The target is a lytic transglycosylase domain-containing protein from an Alphaproteobacteria bacterium. Its binding site is formed by helices and adjoining loops, with a hydrophobic patch bordered by polar and charged side chains.

Target sequence: MPAKTLLTCLLLAAQTYNVPPVLLAGIYKAEGGRVGQEVANSNGTYDLGPMQINTIWVPVVAKKWGVTSTKARKAVRDDACTNVSVAAWILRNHLSETESLARALSYYHSRTPSYGQQYQMRVIGILRSNGLLKTER

The starting binder was a nanobody (VHH): QVQLQESGGGLVQPGGSLRLSCAASGSTSSIFAMGWYRQVPGKERELVATILDDGRTLFADSARGRFTISRGNAKNTVYLQMNNLKPEDTAVYYCWSILDSDVFIETWGQGTQVTVSS

Predicted structure:
Amino acid sequence: MPAKTLLTCLLLAAQTYNVPPVLLAGIYKAEGGRVGQEVANSNGTYDLGPMQINTIWVPVVAKKWGVTSTKARKAVRDDACTNVSVAAWILRNHLSETESLARALSYYHSRTPSYGQQYQMRVIGILRSNGLLKTER
Amino acid sequence: QVQLQESGGGLVQPGGSLRLSCAASGSTSSIFAMGWYRQVPGKERELVATILDDGRTLFADSARGRFTISRGNAKNTVYLQMNNLKPEDTAVYYCWSILDSDVFIETWGQGTQVTVSS
């Protein structure tokens, strides 16, 4: 997947779901996943593709799309723009629930506060080290 | 690195039209996308329209069908043509750009007020 194509998917997904593009890029950098990747978790779930979408979301997106869970899983794992779009949708859901960017980032990784907070700090650190984190206007 | 200057805001009656302009200067060859956001006091900033360096566009639902976005001949200027304006379009409109990098570098203009009022 060319880097330009992934950047396009990230930007369009972020704007479609009204989430900050730099935040979605930060999650991508923190996750480090690849198209087609499946990473097994100890609880029997997998993390899929560039944004490491957990398979707990697969039945939800399958219902949303009107397709089988098998087709949804394949699309999320193997299609970069689909993977990134699902990640942006997940982040929007967390933002709507928490009304907090920091907490939404935490929830993207884990609702367990210690694990979620560590993740949020890692994403924020990536943004700061690249000069991208700014105070709100 | 990149500076953005908006112009064209003002007062207009409902049903009217207004054209916003945004001129980019500095390291403009690396601009990946440009566009417009708007903000009503007390609400979060929301997308209005985006145009990519390859010409693709994205519009918020509230703008689709009434607004158009385009680039000038020199590609360093972006225009937002707003038609059939409604009172709910009243906001500060910000020009915005993203540079071509794998972590996105955003630049914002200072904003221009658009007021739609009878």
């Amino acid at each position: 997947m060319p880097a330009k194509t992934l950047l396009t998917c990230l930007l369009l997904a972020a704007q479609t779901y009204n989430v900050p593009p730099v935040l979605l890029a930060g999650i991508y950098k923190a996750e480090g996943g690849r198209v087609g990747q499946e990473v097994a978790n100890s609880n029997g779930t997998y993390d899929l593709g560039p944004m490491q979408i957990n398979t707990i979301w697969v039945p939800v997106v399958a219902k949303k799309w009107g397709v089988t869970s098998t087709k949804a899983r394949k699309a999320v794992r193997d299609d970069a723009c689909t993977n990134v779009s699902v990640a942006a949708w997940i982040l929007r859901n967390h933002l709507s629930e928490t009304e907090s960017l920091a907490r939404a980032l935490s929830y993207y990784h884990s609702r367990t506060p210690s694990y979620g907070q560590q993740y949020q700090m890692r994403v924020i650190g990536i943004l700061r080290s690249n000069g991208l984190l700014k105070t709100e206007r | 690195q990149v500076q953005l200057q908006e112009s064209g805001g003002g007062l207009v009656q409902p049903g009217g039209s207004l054209r916003l302009s945004c001129a980019a200067s500095g390291s403009t060859s690396s601009i990946f996308a440009m566009g417009w956001y708007r903000q009503v006091p007390g609400k979060e900033r929301e997308l209005v329209a985006t145009i990519l360096d390859d010409g693709r566009t994205l519009f918020a639902d509230s703008a689709r069908g009434r607004f158009t976005i385009s680039r000038g001949n020199a590609k360093n200027t972006v225009y937002l043509q707003m038609n059939n304006l409604k009172p709910e379009d009243t906001a500060v409109y910000y020009c915005w750009s993203i540079l071509d990098s794998d972590v996105f570098i955003e630049t914002w203009g200072q904003g221009t007020q658009v007021t739609v009022s009878s």

All structures and binding effects described here are computed estimates that would need testing by experiment. Residues are numbered sequentially along each chain, without an antibody numbering scheme.

In the starting model, the binder's Phe32 in CDR1 and Trp96 and Phe104 in CDR3 gathered around target Leu11. Binder Tyr37 and Thr50 hydrogen-bonded to target Gln15, while binder Asp53 and Asp102 formed salt bridges with target Lys4 and Lys29, respectively. Each trial was built on the best design so far, called the baseline, and compared with it.

## Trial 1: Positions 33 and 104

Ala33→Leu + Phe104→Ser was predicted to render the binder far less sticky toward the target. Binder Phe104 had covered target Leu7, Leu10, Leu11, Pro21 and Ala25, while Ala33 only grazed target Leu11. The variant could not be placed reliably and was dropped. Removing the ring without a replacement nearby may have hurt, as may the added bulk at position 33.

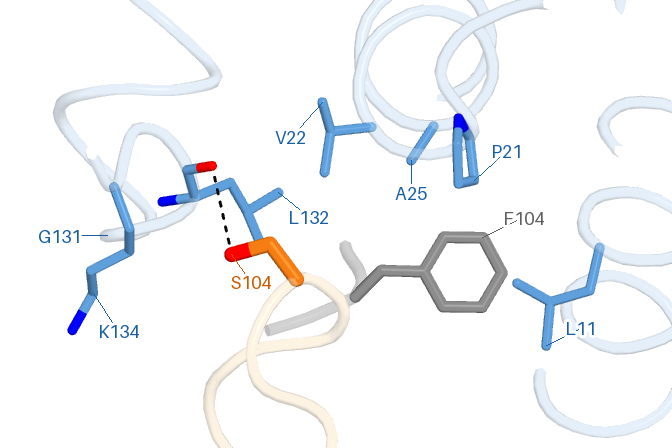
Phe104→Ser is shown with the old side chain in gray, the new one in orange and target residues, including Leu11, Pro21 and Ala25, in blue. In every panel, a dashed line is a polar contact in that particular model; the description keeps to bonds found in a majority of the models.

## Trial 2: Positions 56 and 104

For Arg56→Phe + Phe104→Leu, the prediction was greatly reduced binding. Arg56 in CDR2 had only brushed target Thr8 and Leu12, whereas binder Phe104 lay across the hydrophobic patch. Leucine may have filled that space less well than a flat ring, but there was no dependable pose, and either substitution could have been responsible. The starting design remained the baseline.

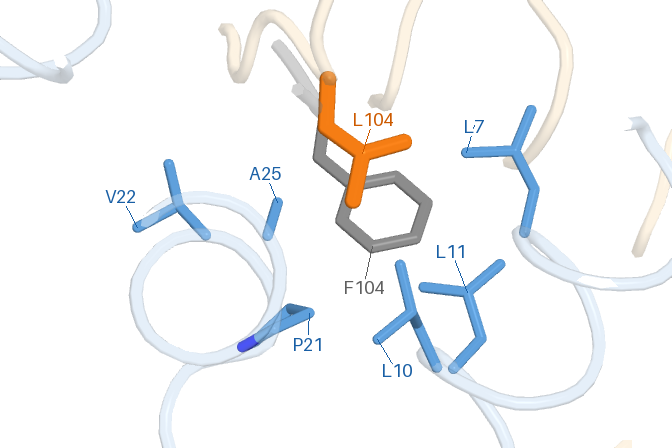
Phe104→Leu is shown among target Leu7, Leu10, Leu11, Pro21, Val22 and Ala25.

## Trial 3: Positions 58, 103 and 106

For predicted binding, Leu58→Ile + Val103→Leu + Glu106→Ile was very harmful. Leu58 in CDR2 had rested against target Gln15. In CDR3, Val103 had met target Lys29, Asn130 and Leu132, and Glu106 had met target Val22. Even conservative exchanges alter side-chain shape, but this rejected variant gave no trustworthy complex from which to identify a cause.

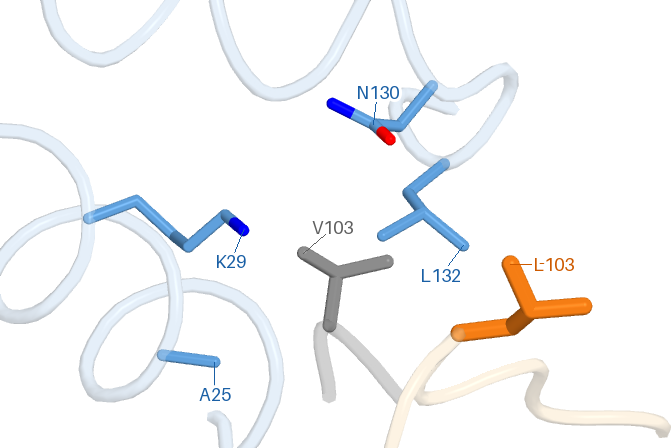
Val103→Leu is laid onto the earlier design's pose, beside target Ala25, Lys29, Asn130 and Leu132.

## Trial 4: Position 98

Ile98→Val made the modelled binder stickier toward the target. This CDR3 side chain lost one carbon and kept only light contacts, moving from target Leu11 and Pro21 to Leu7 and Leu11.

More changed elsewhere. Binder Leu58 gained packing against target Leu11, and binder Phe59 gained a backbone hydrogen bond to target Gln15. However, the binder's Tyr37 and Thr50 lost their bonds to that glutamine, its Val103 left target Lys29, and its Arg45 approached the similarly charged target Lys134. These mixed changes did not clearly explain the gain. Val98 was carried forward.

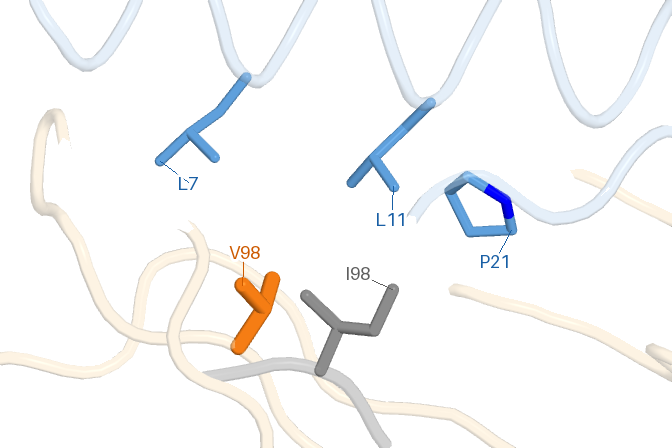
Ile98→Val is shown with target Leu7, Leu11 and Pro21.

## Trial 5: Positions 104, 105 and 106

The prediction for Phe104→Ser + Ile105→Val + Glu106→Trp was enhanced binding. The pose shifted, and binder Trp106 lay against target Leu11, Pro21 and Val22, taking over part of the surface that the phenylalanine had covered. Binder Ser104 sat against target Lys29 and Asn130, while Val105 made no lasting contact.

In the framework, Glu44 gained a salt bridge with target Arg92, and Leu47 gained a backbone hydrogen bond to target Gln15 and packing against Pro21. Binder Arg45 moved away from target Lys134, and binder Phe59 lost its backbone bond. A broad indole plausibly suited the hydrophobic patch better than the barely engaged glutamate, although its share of the gain was not isolated. All three substitutions entered the baseline.

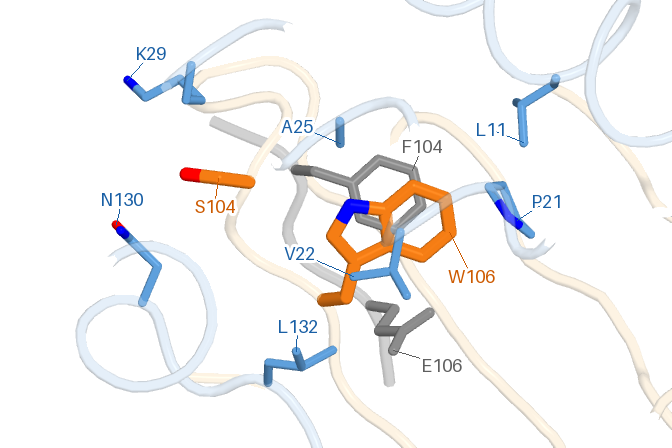
Phe104→Ser + Glu106→Trp is shown with target residues including Leu11, Pro21, Val22, Lys29 and Asn130.

## Trial 6: Positions 32 and 104

Phe32→Trp + Ser104→His was computed to be severely detrimental to binding. Binder Phe32 had fitted against target Lys4, Leu7 and Leu11, and binder Ser104 against target Lys29 and Asn130. Both replacements were larger, so crowding was possible, but no reliable pose emerged to show it. Neither was kept.

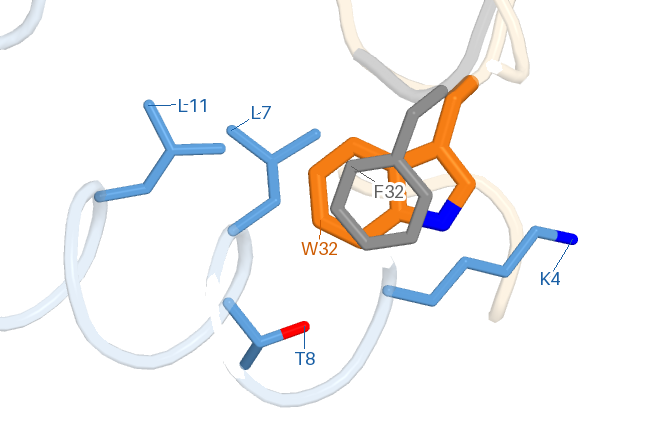
Phe32→Trp is shown beside target Lys4, Leu7, Thr8 and Leu11.

## Trial 7: Position 101

Ser101→Asp left the binder's predicted stickiness about the same. The CDR3 serine had no steady partner, and the aspartate only skimmed target Ala3. Binder Ser104 gained a hydrogen bond to target Lys29 as binder Val103 lost its packing there. The new charge was probably too peripheral to matter, and the baseline kept serine.

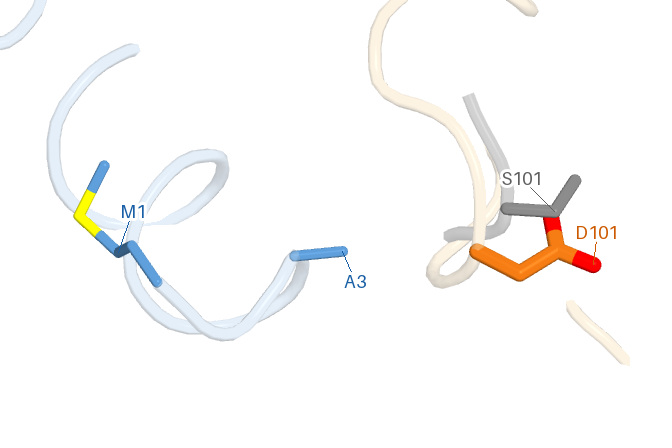
Ser101→Asp is shown near target Met1 and Ala3.

## Trial 8: Position 59

For Phe59→Leu, the predicted effect on binding was negligible. Both versions of this CDR2 residue made only glancing contact with target Gln15, suggesting that the ring contributed little. Binder Val103 lost contact with target Leu10 at no evident cost. The baseline stood.

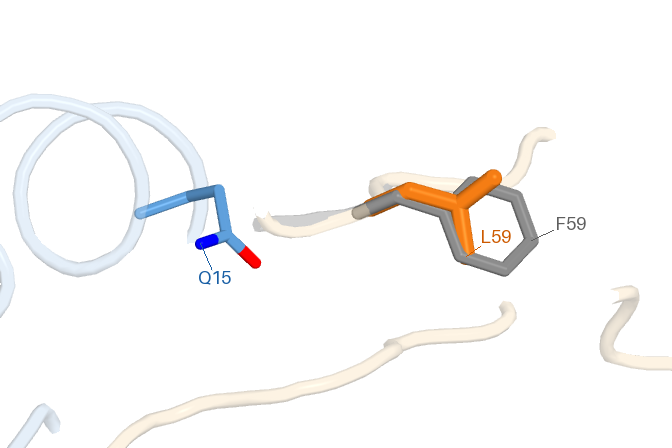
Phe59→Leu is shown next to target Gln15.

## Trial 9: Position 53

For modelled binding, Asp53→Phe was essentially inconsequential. CDR2 lost its salt bridge to target Lys4, and the phenylalanine found no stable partner. Binder Leu47 and Ser104 also came away from target Pro21 and Asn130, respectively. The bridge appeared dispensable, perhaps because water competes well for exposed charges. Asp53 stayed in the baseline.

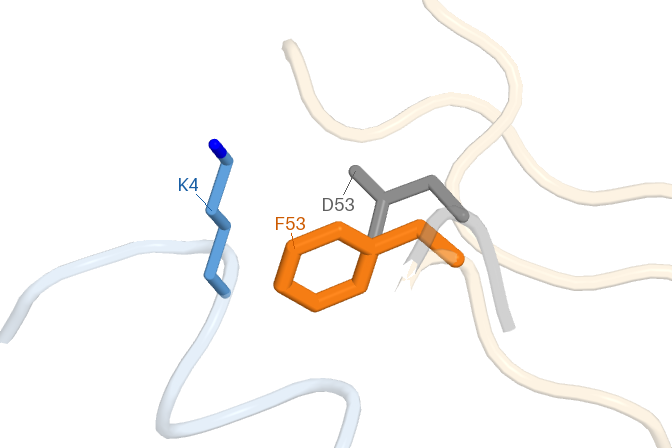
Asp53→Phe is shown with target Lys4.

## Trial 10: Positions 100 and 106

Asp100→Ser + Trp106→Thr rendered the binder much less sticky in the prediction. In CDR3, Asp100 had leaned on target Lys4, and Trp106 had spanned target Leu11, Pro21 and Val22. Threonine probably could not cover that surface, and losing a negative charge beside the lysine may have added to the damage. The variant had no convincing placement and was discarded.

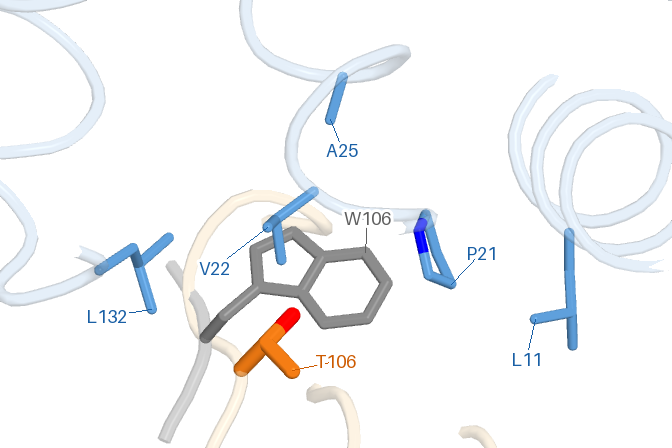
Trp106→Thr is shown among target Leu11, Pro21, Val22, Ala25 and Leu132.

## Trial 11: Positions 33, 101 and 104

With Ala33→Pro + Ser101→Gly + Ser104→Gly, computed binding fell sharply. Of these binder residues, only Ser104 had made substantial contact, with target Lys29 and Asn130. Proline restricts a backbone and glycine loosens it, so the loops may have lost their shape, but the modelled complex was too uncertain to tell. The baseline was unchanged.

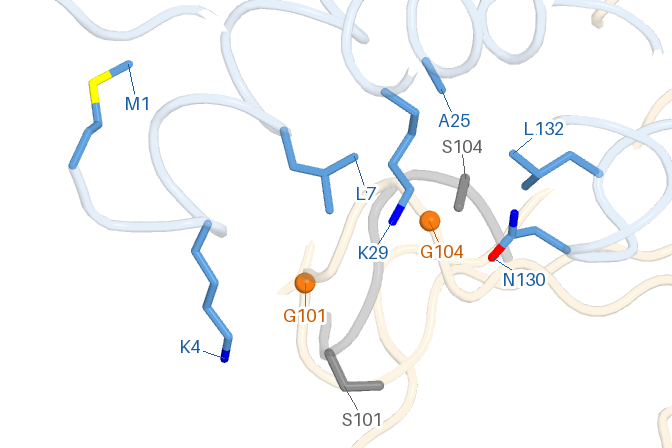
Ser101→Gly + Ser104→Gly is shown with target residues including Lys4, Leu7, Lys29 and Asn130.

## Trial 12: Positions 53, 99 and 103

Asp53→Asn + Leu99→Tyr + Val103→Ala was of little consequence for predicted binding. Binder position 53 again lost its salt bridge, and Tyr99 in CDR3 only grazed target Leu7, as leucine had. Binder Val103 had nestled among target Leu7, Leu10, Ala25, Tyr28 and Lys29, whereas alanine merely brushed Lys29 and Asn130. Binder Ser104 and Trp108 lost packing too. The contacts did not explain why these losses cost so little, and the variant was not adopted.

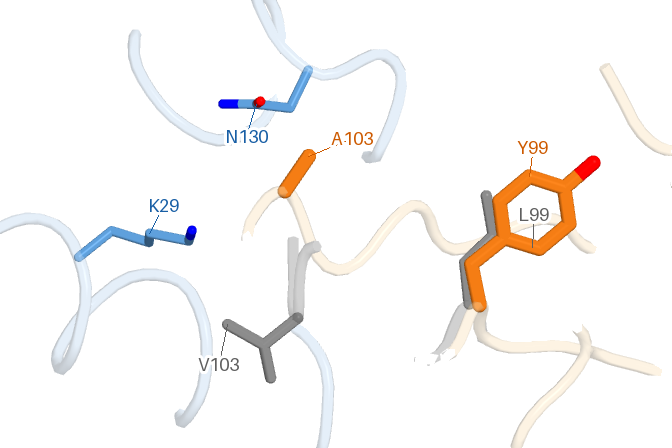
Leu99→Tyr + Val103→Ala is shown with target Lys29 and Asn130, the old binder laid onto the new pose.

## Trial 13: Position 106

Trp106→Ile was predicted to leave the binder far less sticky toward the target. This substitution alone was enough to leave the binder without a reliable pose. Isoleucine is hydrophobic but compact, which suggested that covering target Leu11, Pro21 and Val22 in this baseline required the breadth of the indole. Trp106 was retained.

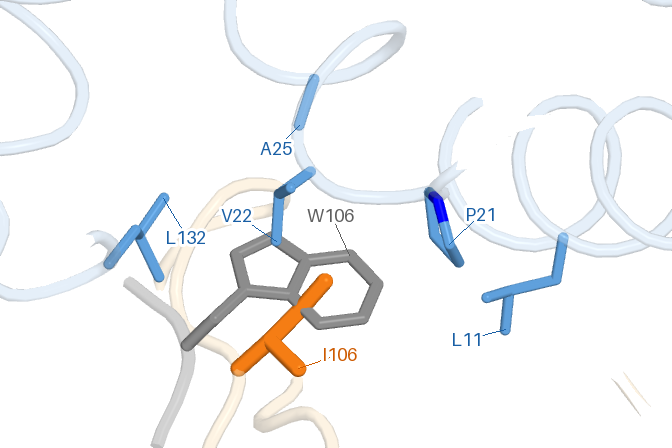
Trp106→Ile is shown against target Leu11, Pro21, Val22, Ala25 and Leu132.

## Trial 14: Positions 52 and 103

For Leu52→Phe + Val103→Glu, the prediction was stronger binding. Phe52 in CDR2 pressed against target Leu11, which the leucine had scarcely reached. Binder Glu103 exchanged valine's packing for a backbone hydrogen bond to target Lys29. Binder Leu47, Leu58 and Ser104 lost packing against target Pro21, Leu11 and Lys29, respectively.

The ring's longer reach may have helped, as may an acidic residue near lysine, although no salt bridge appeared there. Their effects could not be separated, and both joined the baseline.

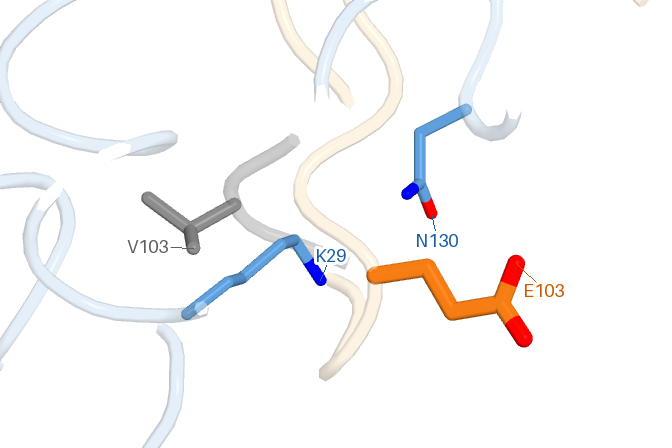
Val103→Glu is shown with target Lys29 and Asn130, the old binder laid onto the new pose.

## Trial 15: Positions 58, 101 and 102

For computed binding, Leu58→Phe + Ser101→Tyr + Asp102→Glu was highly damaging. Binder Phe58 kept leucine's contact with target Leu12 but lost Gln15, and binder Tyr101 found no steady partner. In CDR3, the backbone hydrogen bond to target Lys29 passed from Glu103 to Glu102, hinting at a displaced loop. Extra packing by binder Phe32 and Leu47 apparently did not compensate, and the variant was set aside.

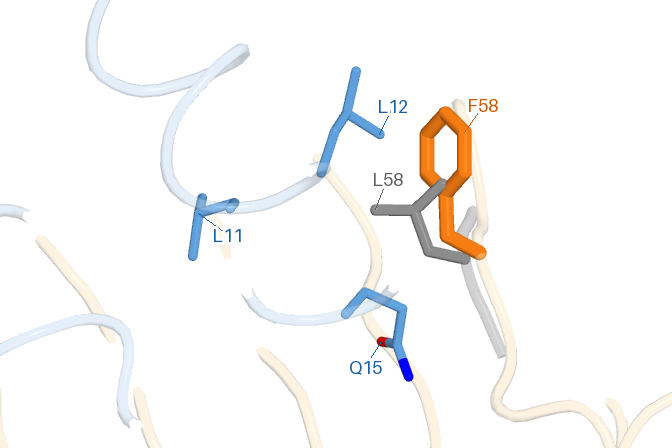
Leu58→Phe is shown beside target Leu11, Leu12 and Gln15.

## Trial 16: Positions 32, 100 and 102

Phe32→Leu + Asp100→Glu + Asp102→Asn made the modelled binder much less sticky. Binder Leu32 still met target Lys4 and Leu7, binder Asn102 remained peripheral, and binder Ser104 gained contact with target Leu7. The clearest loss was the salt bridge that binder Asp100 had by now formed with target Lys4. Glutamate kept the charge and the packing, but its extra length may have misplaced the carboxylate. No single cause was isolated, and the baseline held.

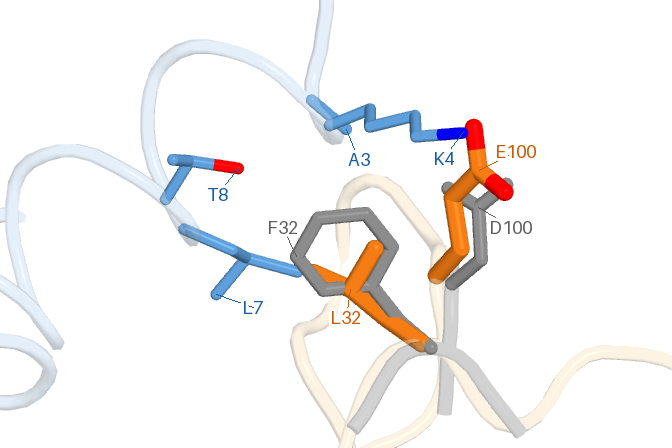
Phe32→Leu + Asp100→Glu is shown with target Ala3, Lys4, Leu7 and Thr8.

## Trial 17: Position 32

The prediction for Phe32→Ser was a large reduction in binding. Serine hardly reached target Lys4 and Leu7, where the ring had rested, and binder Asp100 lost its salt bridge to that lysine despite being unchanged. The ring may therefore have both covered the helix and steadied the charged pair. Binder Trp106 gained contact with target Leu7 without rescuing the variant, so Phe32 stayed.

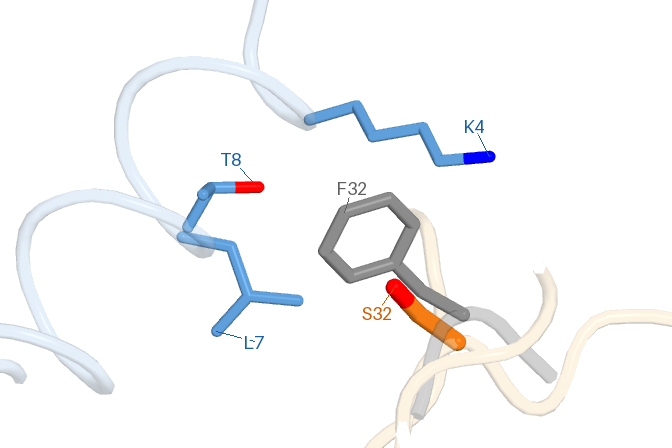
Phe32→Ser is shown near target Lys4, Leu7 and Thr8.

## Trial 18: Position 98

Val98→Tyr was very harmful to predicted binding. Tyrosine lay against target Leu7 as valine had, and binder Phe32, Leu47 and Asp100 all gained packing, but binder Glu103 lost its backbone hydrogen bond to target Lys29. Since valine had also outperformed isoleucine, extra bulk here probably disturbed the seating of CDR3. Tyrosine was not kept.

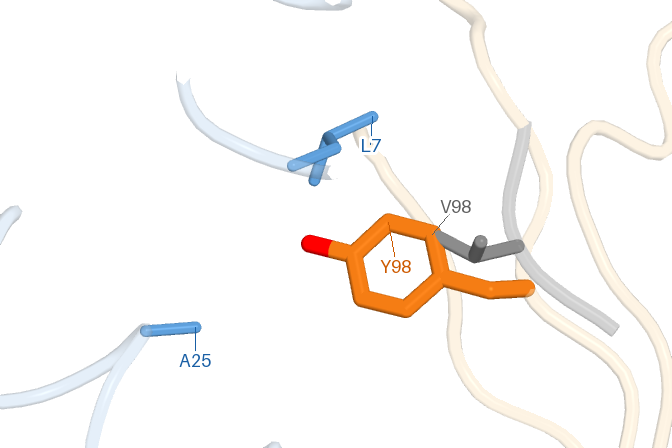
Val98→Tyr is shown with target Leu7 and Ala25.

## What the target favored

The best design came from trial 14 and was predicted to bind far better than the start. It carried Leu52→Phe + Ile98→Val + Val103→Glu + Phe104→Ser + Ile105→Val + Glu106→Trp, and its interface was modelled with confidence.

Final sequence: QVQLQESGGGLVQPGGSLRLSCAASGSTSSIFAMGWYRQVPGKERELVATIFDDGRTLFADSARGRFTISRGNAKNTVYLQMNNLKPEDTAVYYCWSVLDSDESVWTWGQGTQVTVSS

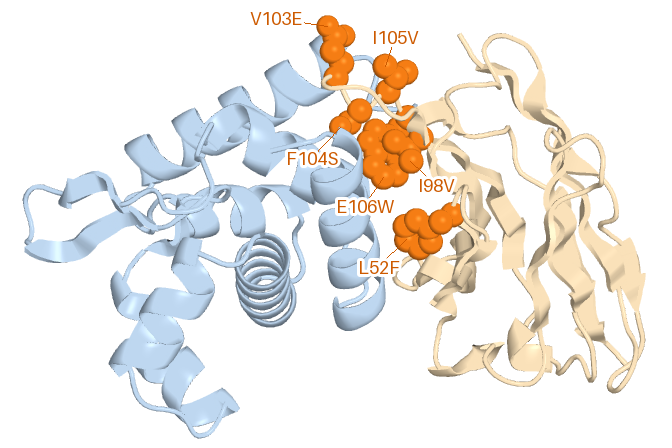
The whole final complex is shown with the target in pale blue, the binder in pale orange and the side chains that differ from the start as orange spheres.

The predictions favored aromatic cover for the hydrophobic patch. Binder Trp106 lay over target Leu11, Pro21, Val22 and Leu132, binder Phe32 over target Lys4 and Leu7, and binder Phe52 and Trp96 against target Leu11. Single substitutions gave the firmest support for large rings at binder positions 32 and 106 and a small hydrophobic side chain at 98.

Around this core, the favored design paired binder Asp100 with target Lys4 and binder Glu44 with target Arg92. Backbone hydrogen bonds linked binder Glu103 to target Lys29, and the framework's Arg45 and Leu47 to the target's Gln15 and Asn18 region. Binder Leu58 and Trp108 added packing at the edges, while binder positions 53, 59 and 101 each tolerated the single substitution tried.

The predictions argued against shrinking the binder's Phe32 or Trp106 or enlarging its Val98 and, less directly, against disturbing its polar links to target Lys4 and Lys29. Added packing elsewhere did not make up for such changes.